Engineer: The target is a DUF659 domain-containing protein from Glomeromycetes.

Target sequence: MYLPQIFENHLTQLKLMFESKPVAITMDETTDDCARSVVNTLFHFRTNTKLVSVDFLIQVNNSTIGSTLLTILTKYNIPFSLPRLFISDSAAYMKKCFHEVLKPVMPQLIHAPCCAHILNLIG

Starting nanobody: EVQLLESGGGLVQAGDSLRLSCAASGRTSSVPIMGWFRQAPGKEREFVAAIILTVGITYYADSVKGRFTISRDNAKNTVYLQMNSLKPEDTAIYYCAAILPYSPTNVRNPRYYNYWGQGTQVTVSS

In silico complex, binder last:
Amino acid sequence: MYLPQIFENHLTQLKLMFESKPVAITMDETTDDCARSVVNTLFHFRTNTKLVSVDFLIQVNNSTIGSTLLTILTKYNIPFSLPRLFISDSAAYMKKCFHEVLKPVMPQLIHAPCCAHILNLIG
Amino acid sequence: EVQLLESGGGLVQAGDSLRLSCAASGRTSSVPIMGWFRQAPGKEREFVAAIILTVGITYYADSVKGRFTISRDNAKNTVYLQMNSLKPEDTAIYYCAAILPYSPTNVRNPRYYNYWGQGTQVTVSS
């Protein structure tokens, strides 16, 4: 009764934190020494920021980034109406992901460059 | 308002295949997730499969993995359930359902689906 019980409690606490509040999302991609891409996904709401997922992707493109984010949202039961801001670098695949994958299902979503804090948009 | 209409049910023999269709109409452009549930007589409605429409990410109940495939044709606003290697235990009314953007995306829990079709009967004889 170690990892499954601890994971279930953590997931429940995260879902309570998201109680129908607007969410901003940061996705940050890096490459490790084994040529694997590491994607960190952070949720921002009010004054809190949480690392909610670390994903290792063999290929990074608009489709795999988009699928990764949407999978994370369903894992935490996030309504698709809650994300308001998608923060990433200005790489072509990130822009393509936003316009082709995320915006169609989250029309309220805005793509913003850089790692600036956005607490006022959430708050 | 979203309306869902299932079709493709019927009577088949064990081992046969069947494809169900669910046509969506009304305000469908914002529907992010659709799924299939089934209900056998005297039992509660159970999850079968779900799909995120824009990206094709799929979810399956363990009892149907490897035998059933959910797919979509977004141009026709239609979702399909291809059911292969059918068993008598698959006999049920199959329902199509949709989650709206404001609902929690817990795809396996029927409570969070906002719209439901009328259902189509699938009967698998031995």

All structures and outcomes here are predictions, with no experiment behind them.

How does I52R+Y102R+N106L, spanning the binder's CDR2 and CDR3, compare with the start?

Analyst: It is far inferior by the score. Originally, binder I52 rests against target L70 and F80, Y102 against target S81, and N106 against target N77. The mutant cannot be placed reliably. A charged arginine may suit that hydrophobic pair poorly, but the three effects cannot be separated.

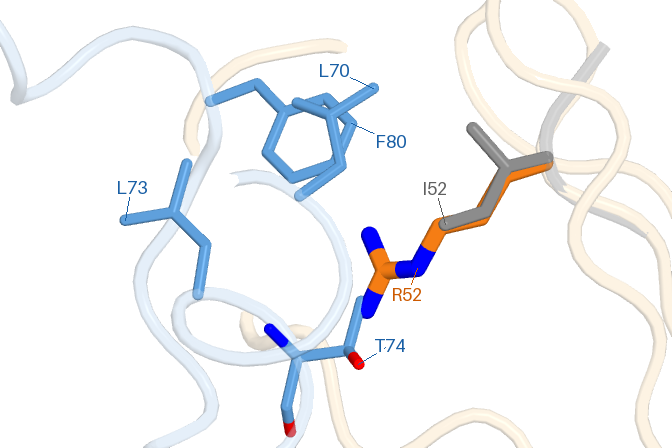
I52R on the earlier pose, with the old side chain gray, the new one orange, and target L70, L73, T74 and F80 blue. Throughout, dashed lines are the polar contacts of just the one model drawn; a bond that most other predictions lack is treated as absent in the text.

Engineer: What about V55A alone, in CDR2?

Analyst: By the score, it is far inferior to the start. The valine lies against target L70, while alanine leaves no dependable pose. Removing two methyl groups probably costs needed hydrophobic contact.

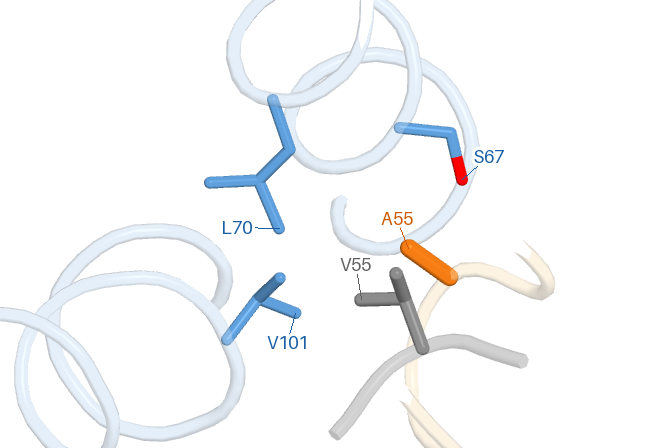
V55A beside target S67, L70 and V101.

Engineer: And N106D, in CDR3?

Analyst: The score is about level, so the start remains the running best. Asparagine touches target N77, whereas aspartate has no steady partner. The binder shifts: its P32 and I33 reach target V105, and V55 reaches target S67. Meanwhile, binder I33 leaves target F80, and P101 loses its main-chain bonds to target F80 and S81. Gains may offset losses.

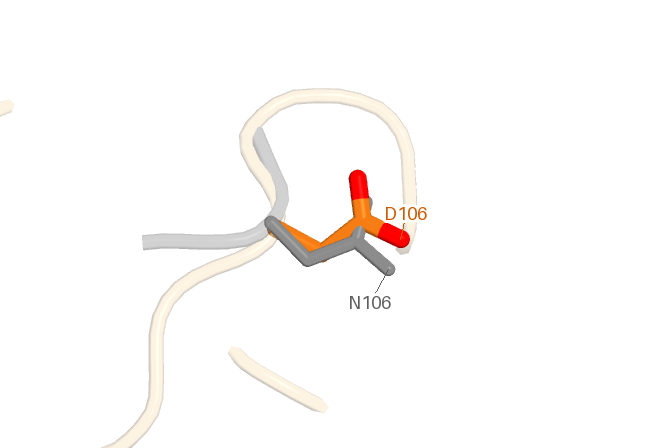
N106D, with the old binder laid onto the new pose and no target residue near enough to draw.

Engineer: What does P101S do in the same loop?

Analyst: It makes the design far inferior by the score. The proline's backbone hydrogen-bonds to target F80 and S81, and with serine no trustworthy pose emerges. Serine has the same carbonyl, so the ring's role may be to hold it in position.

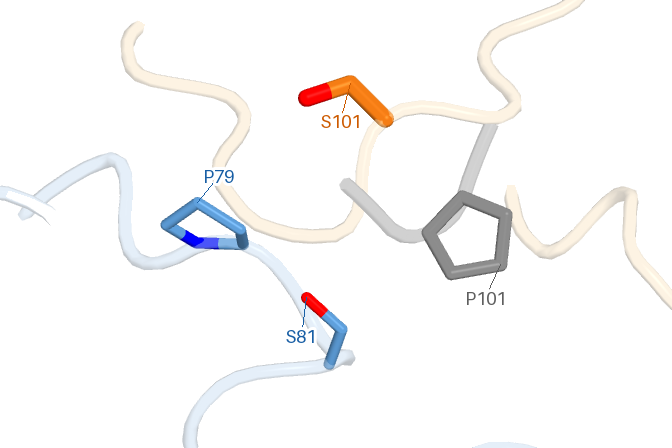
P101S on the earlier pose, near target P79 and S81.

Engineer: How does P32S fare, in CDR1?

Analyst: This mutant is also far inferior by the score. Binder P32 sits against target F80, and the serine version has no reliable placement. A small polar side chain plausibly covers the aromatic ring less well, and may loosen the loop.

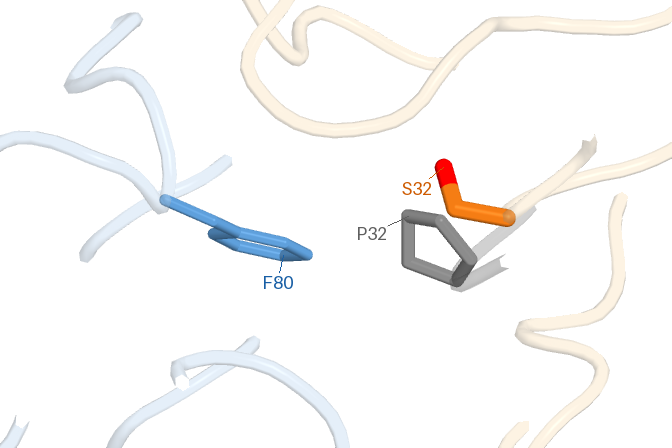
P32S beside target F80.

Engineer: What happens with P101N?

Analyst: It is inferior to the start by the score. The backbone bonds to target F80 and S81 disappear, and asparagine only grazes target P107. In the shifted pose, binder P32, V55 and S103 gain target P104, S67 and F80 respectively, but binder I33, Y102 and T105 lose their links to target F80, S81 and L73. Again, proline seems to keep CDR3 aligned.

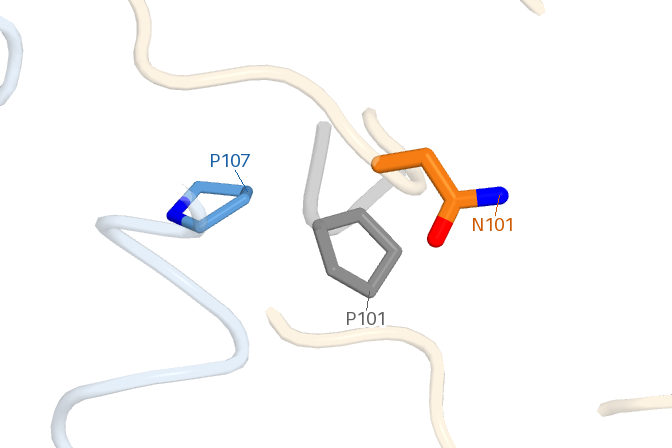
P101N near target P107, with the old binder laid onto the new pose.

Engineer: How about T54R+V55L+T105D, across CDR2 and CDR3?

Analyst: The score rates it far inferior. In the start, binder T54 meets target V105, and V55 meets target L70. Binder T105 nestles among target T74, N77, I78 and F80, hydrogen-bonding to the backbone of L73 and I78. The mutant's pose is uncertain. Aspartate cannot donate a hydrogen bond as threonine does, though either bulkier CDR2 residue could also be responsible.

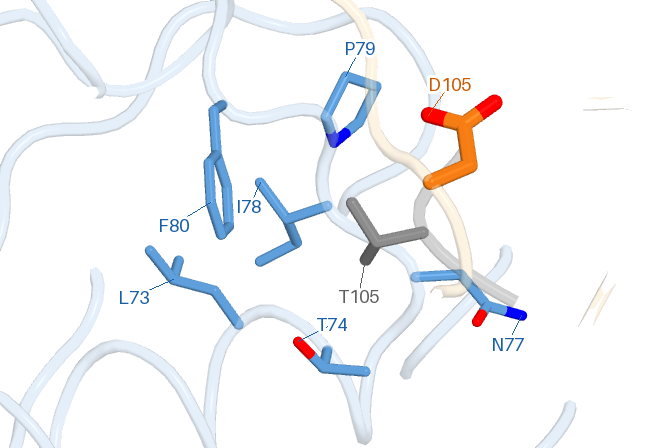
T105D among target L73, T74, N77, I78, P79 and F80.

Engineer: And T54V+Y102D+R111E, in the same two loops?

Analyst: It is superior by the score and becomes the running best. Binder V54 keeps threonine's contact with target V105 and adds target V101, as might be expected when methyl replaces hydroxyl beside a hydrophobic helix face. Binder D102 hydrogen-bonds to target S81, where tyrosine simply rested. Neither residue at binder position 111 makes steady contact. Elsewhere, binder I52 gains target T74, and I33 loses its packing against target F80. No single mutation can take the credit, and all three carry forward.

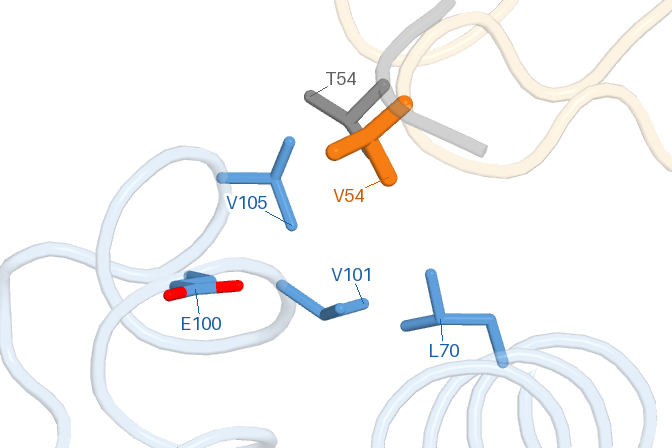
T54V with target L70, E100, V101 and V105.

Engineer: On that background, what does I52V do in CDR2?

Analyst: By the score, it is far inferior to the running best. Isoleucine contacts target L70, T74 and F80, while valine merely brushes target L70 and V105. Binder V55 and I57 pick up target V101 and L70 respectively, but T105 loses its hold on target N77. Isoleucine's extra carbon apparently fills space that valine cannot.

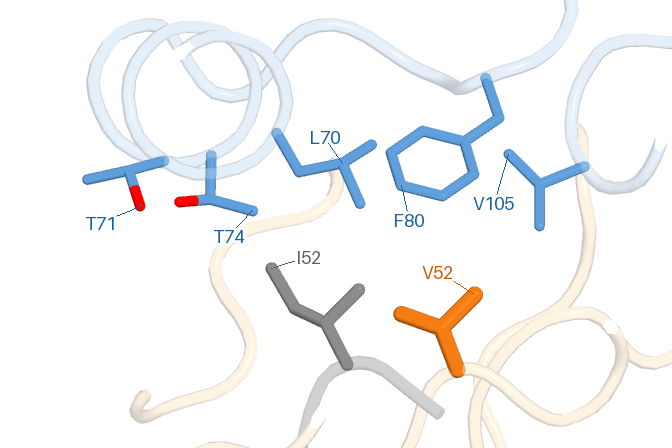
I52V among target L70, T71, T74, F80 and V105.

Engineer: What if it comes with CDR3 mutations, as I52V+P101Y+P104L?

Analyst: That combination is far inferior by the score too. Besides shortening I52, it replaces the proline bonded to target F80 and S81, and binder P104, which touches target E19. No credible pose results. I52V is already harmful alone, and losing two prolines may also slacken the loop.

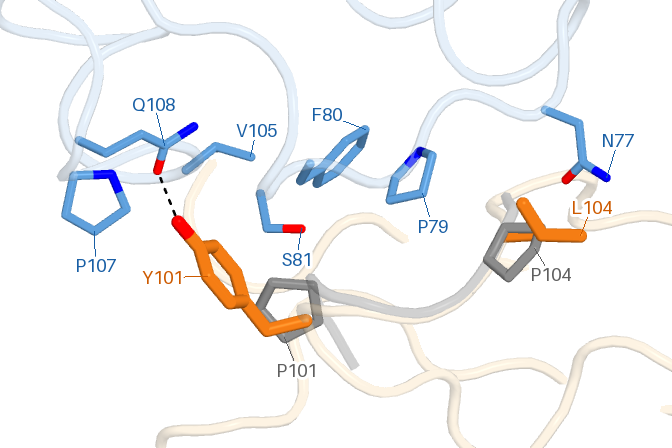
Binder P101Y and P104L near target N77, P79, F80, S81 and P107.

Engineer: How does I33F+V54T+Y59F, in CDR1 and CDR2, turn out?

Analyst: Far inferior, by the score. In the running best, binder I33 skims target T74 and F80, V54 contacts target V101 and V105, and Y59 hydrogen-bonds to target T74. The mutant cannot be positioned with confidence. Losing the tyrosine hydroxyl, restoring polarity at 54 or adding bulk at 33 could each contribute.

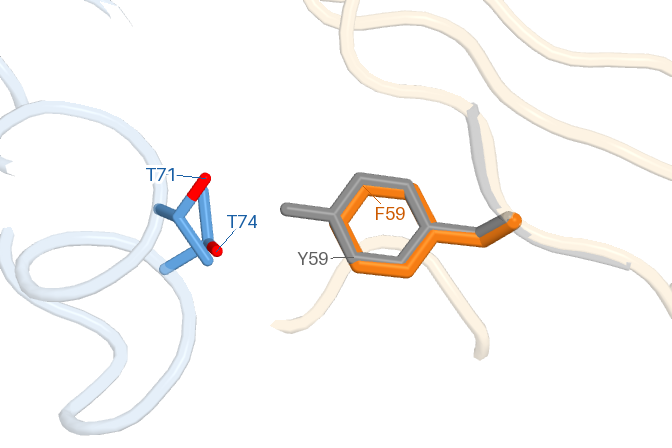
Y59F on the earlier pose, beside target T71 and T74.

Engineer: What is the result for I52W+P101L+T105Q?

Analyst: The score marks it as far inferior. All three original residues contact target F80, and binder P101 and T105 also bond to the backbone of its loop. Without a dependable pose, the new contacts are unknown. Tryptophan and glutamine may be too large, while leucine lacks proline's rigidity.

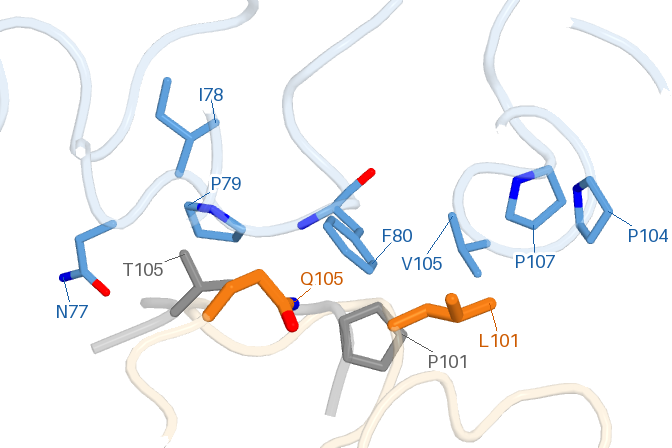
Binder T105Q and P101L near target N77, I78, F80, P104 and V105.

Engineer: And S103R, in CDR3?

Analyst: It comes out inferior by the score. Serine and arginine both only graze target P79, so the local contact explains little. Elsewhere, binder I52 loses target T74, D102 loses its hydrogen bond to target S81, and T105 loses its backbone bond to target N77. The long, charged side chain may disturb the interface indirectly.

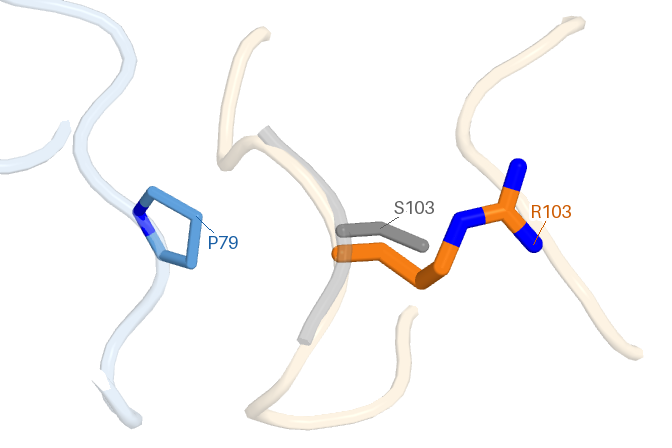
S103R beside target P79.

Engineer: Where does V55D+D102W+N106T, in CDR2 and CDR3, stand?

Analyst: It is far inferior to the running best by the score. Beforehand, binder V55 leans on target S67 and L70, D102 bonds to target S81, and N106 touches target N77. Afterwards, no pose is convincing. Placing a charge beside the leucine is one possible cause, and swapping a small hydrogen-bond acceptor for tryptophan is another.

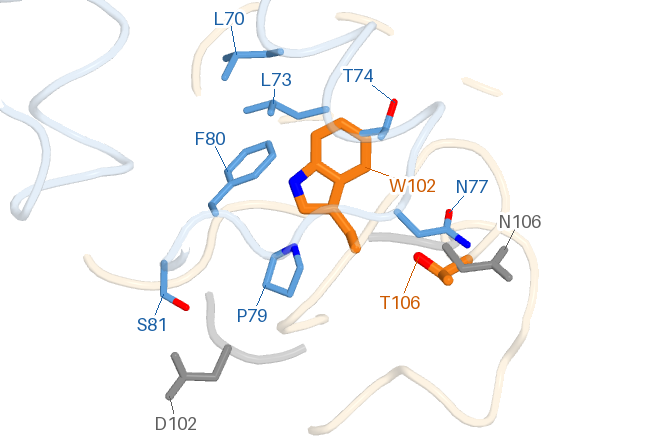
D102W and N106T on the earlier pose, with target N77, P79, F80 and S81.

Engineer: What does I57V do in CDR2?

Analyst: This mutant is superior by the score and becomes the running best. Both isoleucine and valine rest against target S67, so the contacts do not explain the gain. The shorter side chain may simply fit more easily against the helix.

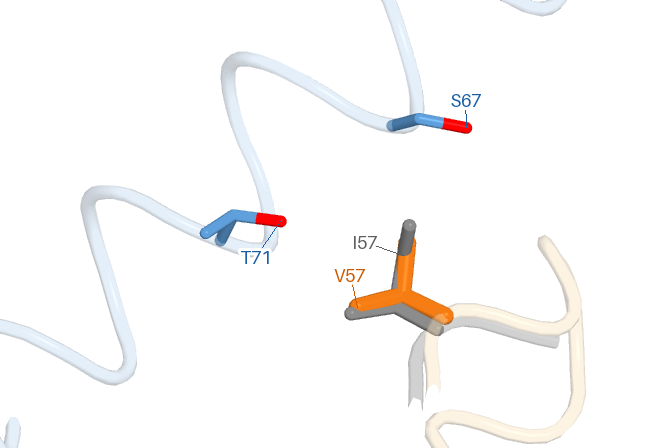
I57V beside target S67 and T71.

Engineer: Which design is best overall?

Analyst: The one carrying T54V+I57V+Y102D+R111E. By the score it is far superior to the start, and its interface is predicted with confidence.

Final sequence: EVQLLESGGGLVQAGDSLRLSCAASGRTSSVPIMGWFRQAPGKEREFVAAIILVVGVTYYADSVKGRFTISRDNAKNTVYLQMNSLKPEDTAIYYCAAILPDSPTNVRNPEYYNYWGQGTQVTVSS

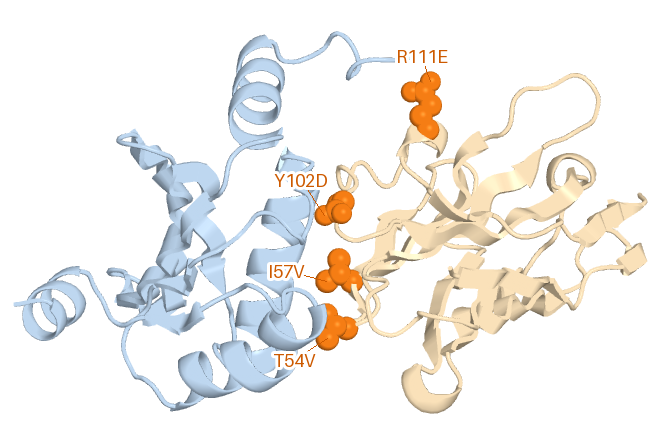
The final complex, with the target pale blue, the binder pale orange, and the side chains from T54V+I57V+Y102D+R111E as orange spheres.

Engineer: What does this target want from a binder?

Analyst: The predictions favor closely sized hydrophobic side chains over the target's L70, F80, V101 and V105. On the binder, that means proline at 32, isoleucine at 52 and valine at 55, each supported by a single mutation. Valine is preferred to isoleucine at 57, beside target S67.

They also favor hydrogen bonds along the target's backbone from L73 to S81, supplied by a rigid proline at binder 101 and a compact, hydroxyl-bearing threonine at 105. Binder Y59 adds a bond to target T74, though it and T105 change only in combinations. Binder V54 and D102 are favored as a group with E111, while 106 tolerates aspartate in the starting design.

The predictions argue against shrinking binder 52 or 55, replacing the prolines at 32 or 101, and putting arginine at 103. Less certainly, they disfavor charge or much added bulk against the hydrophobic patch.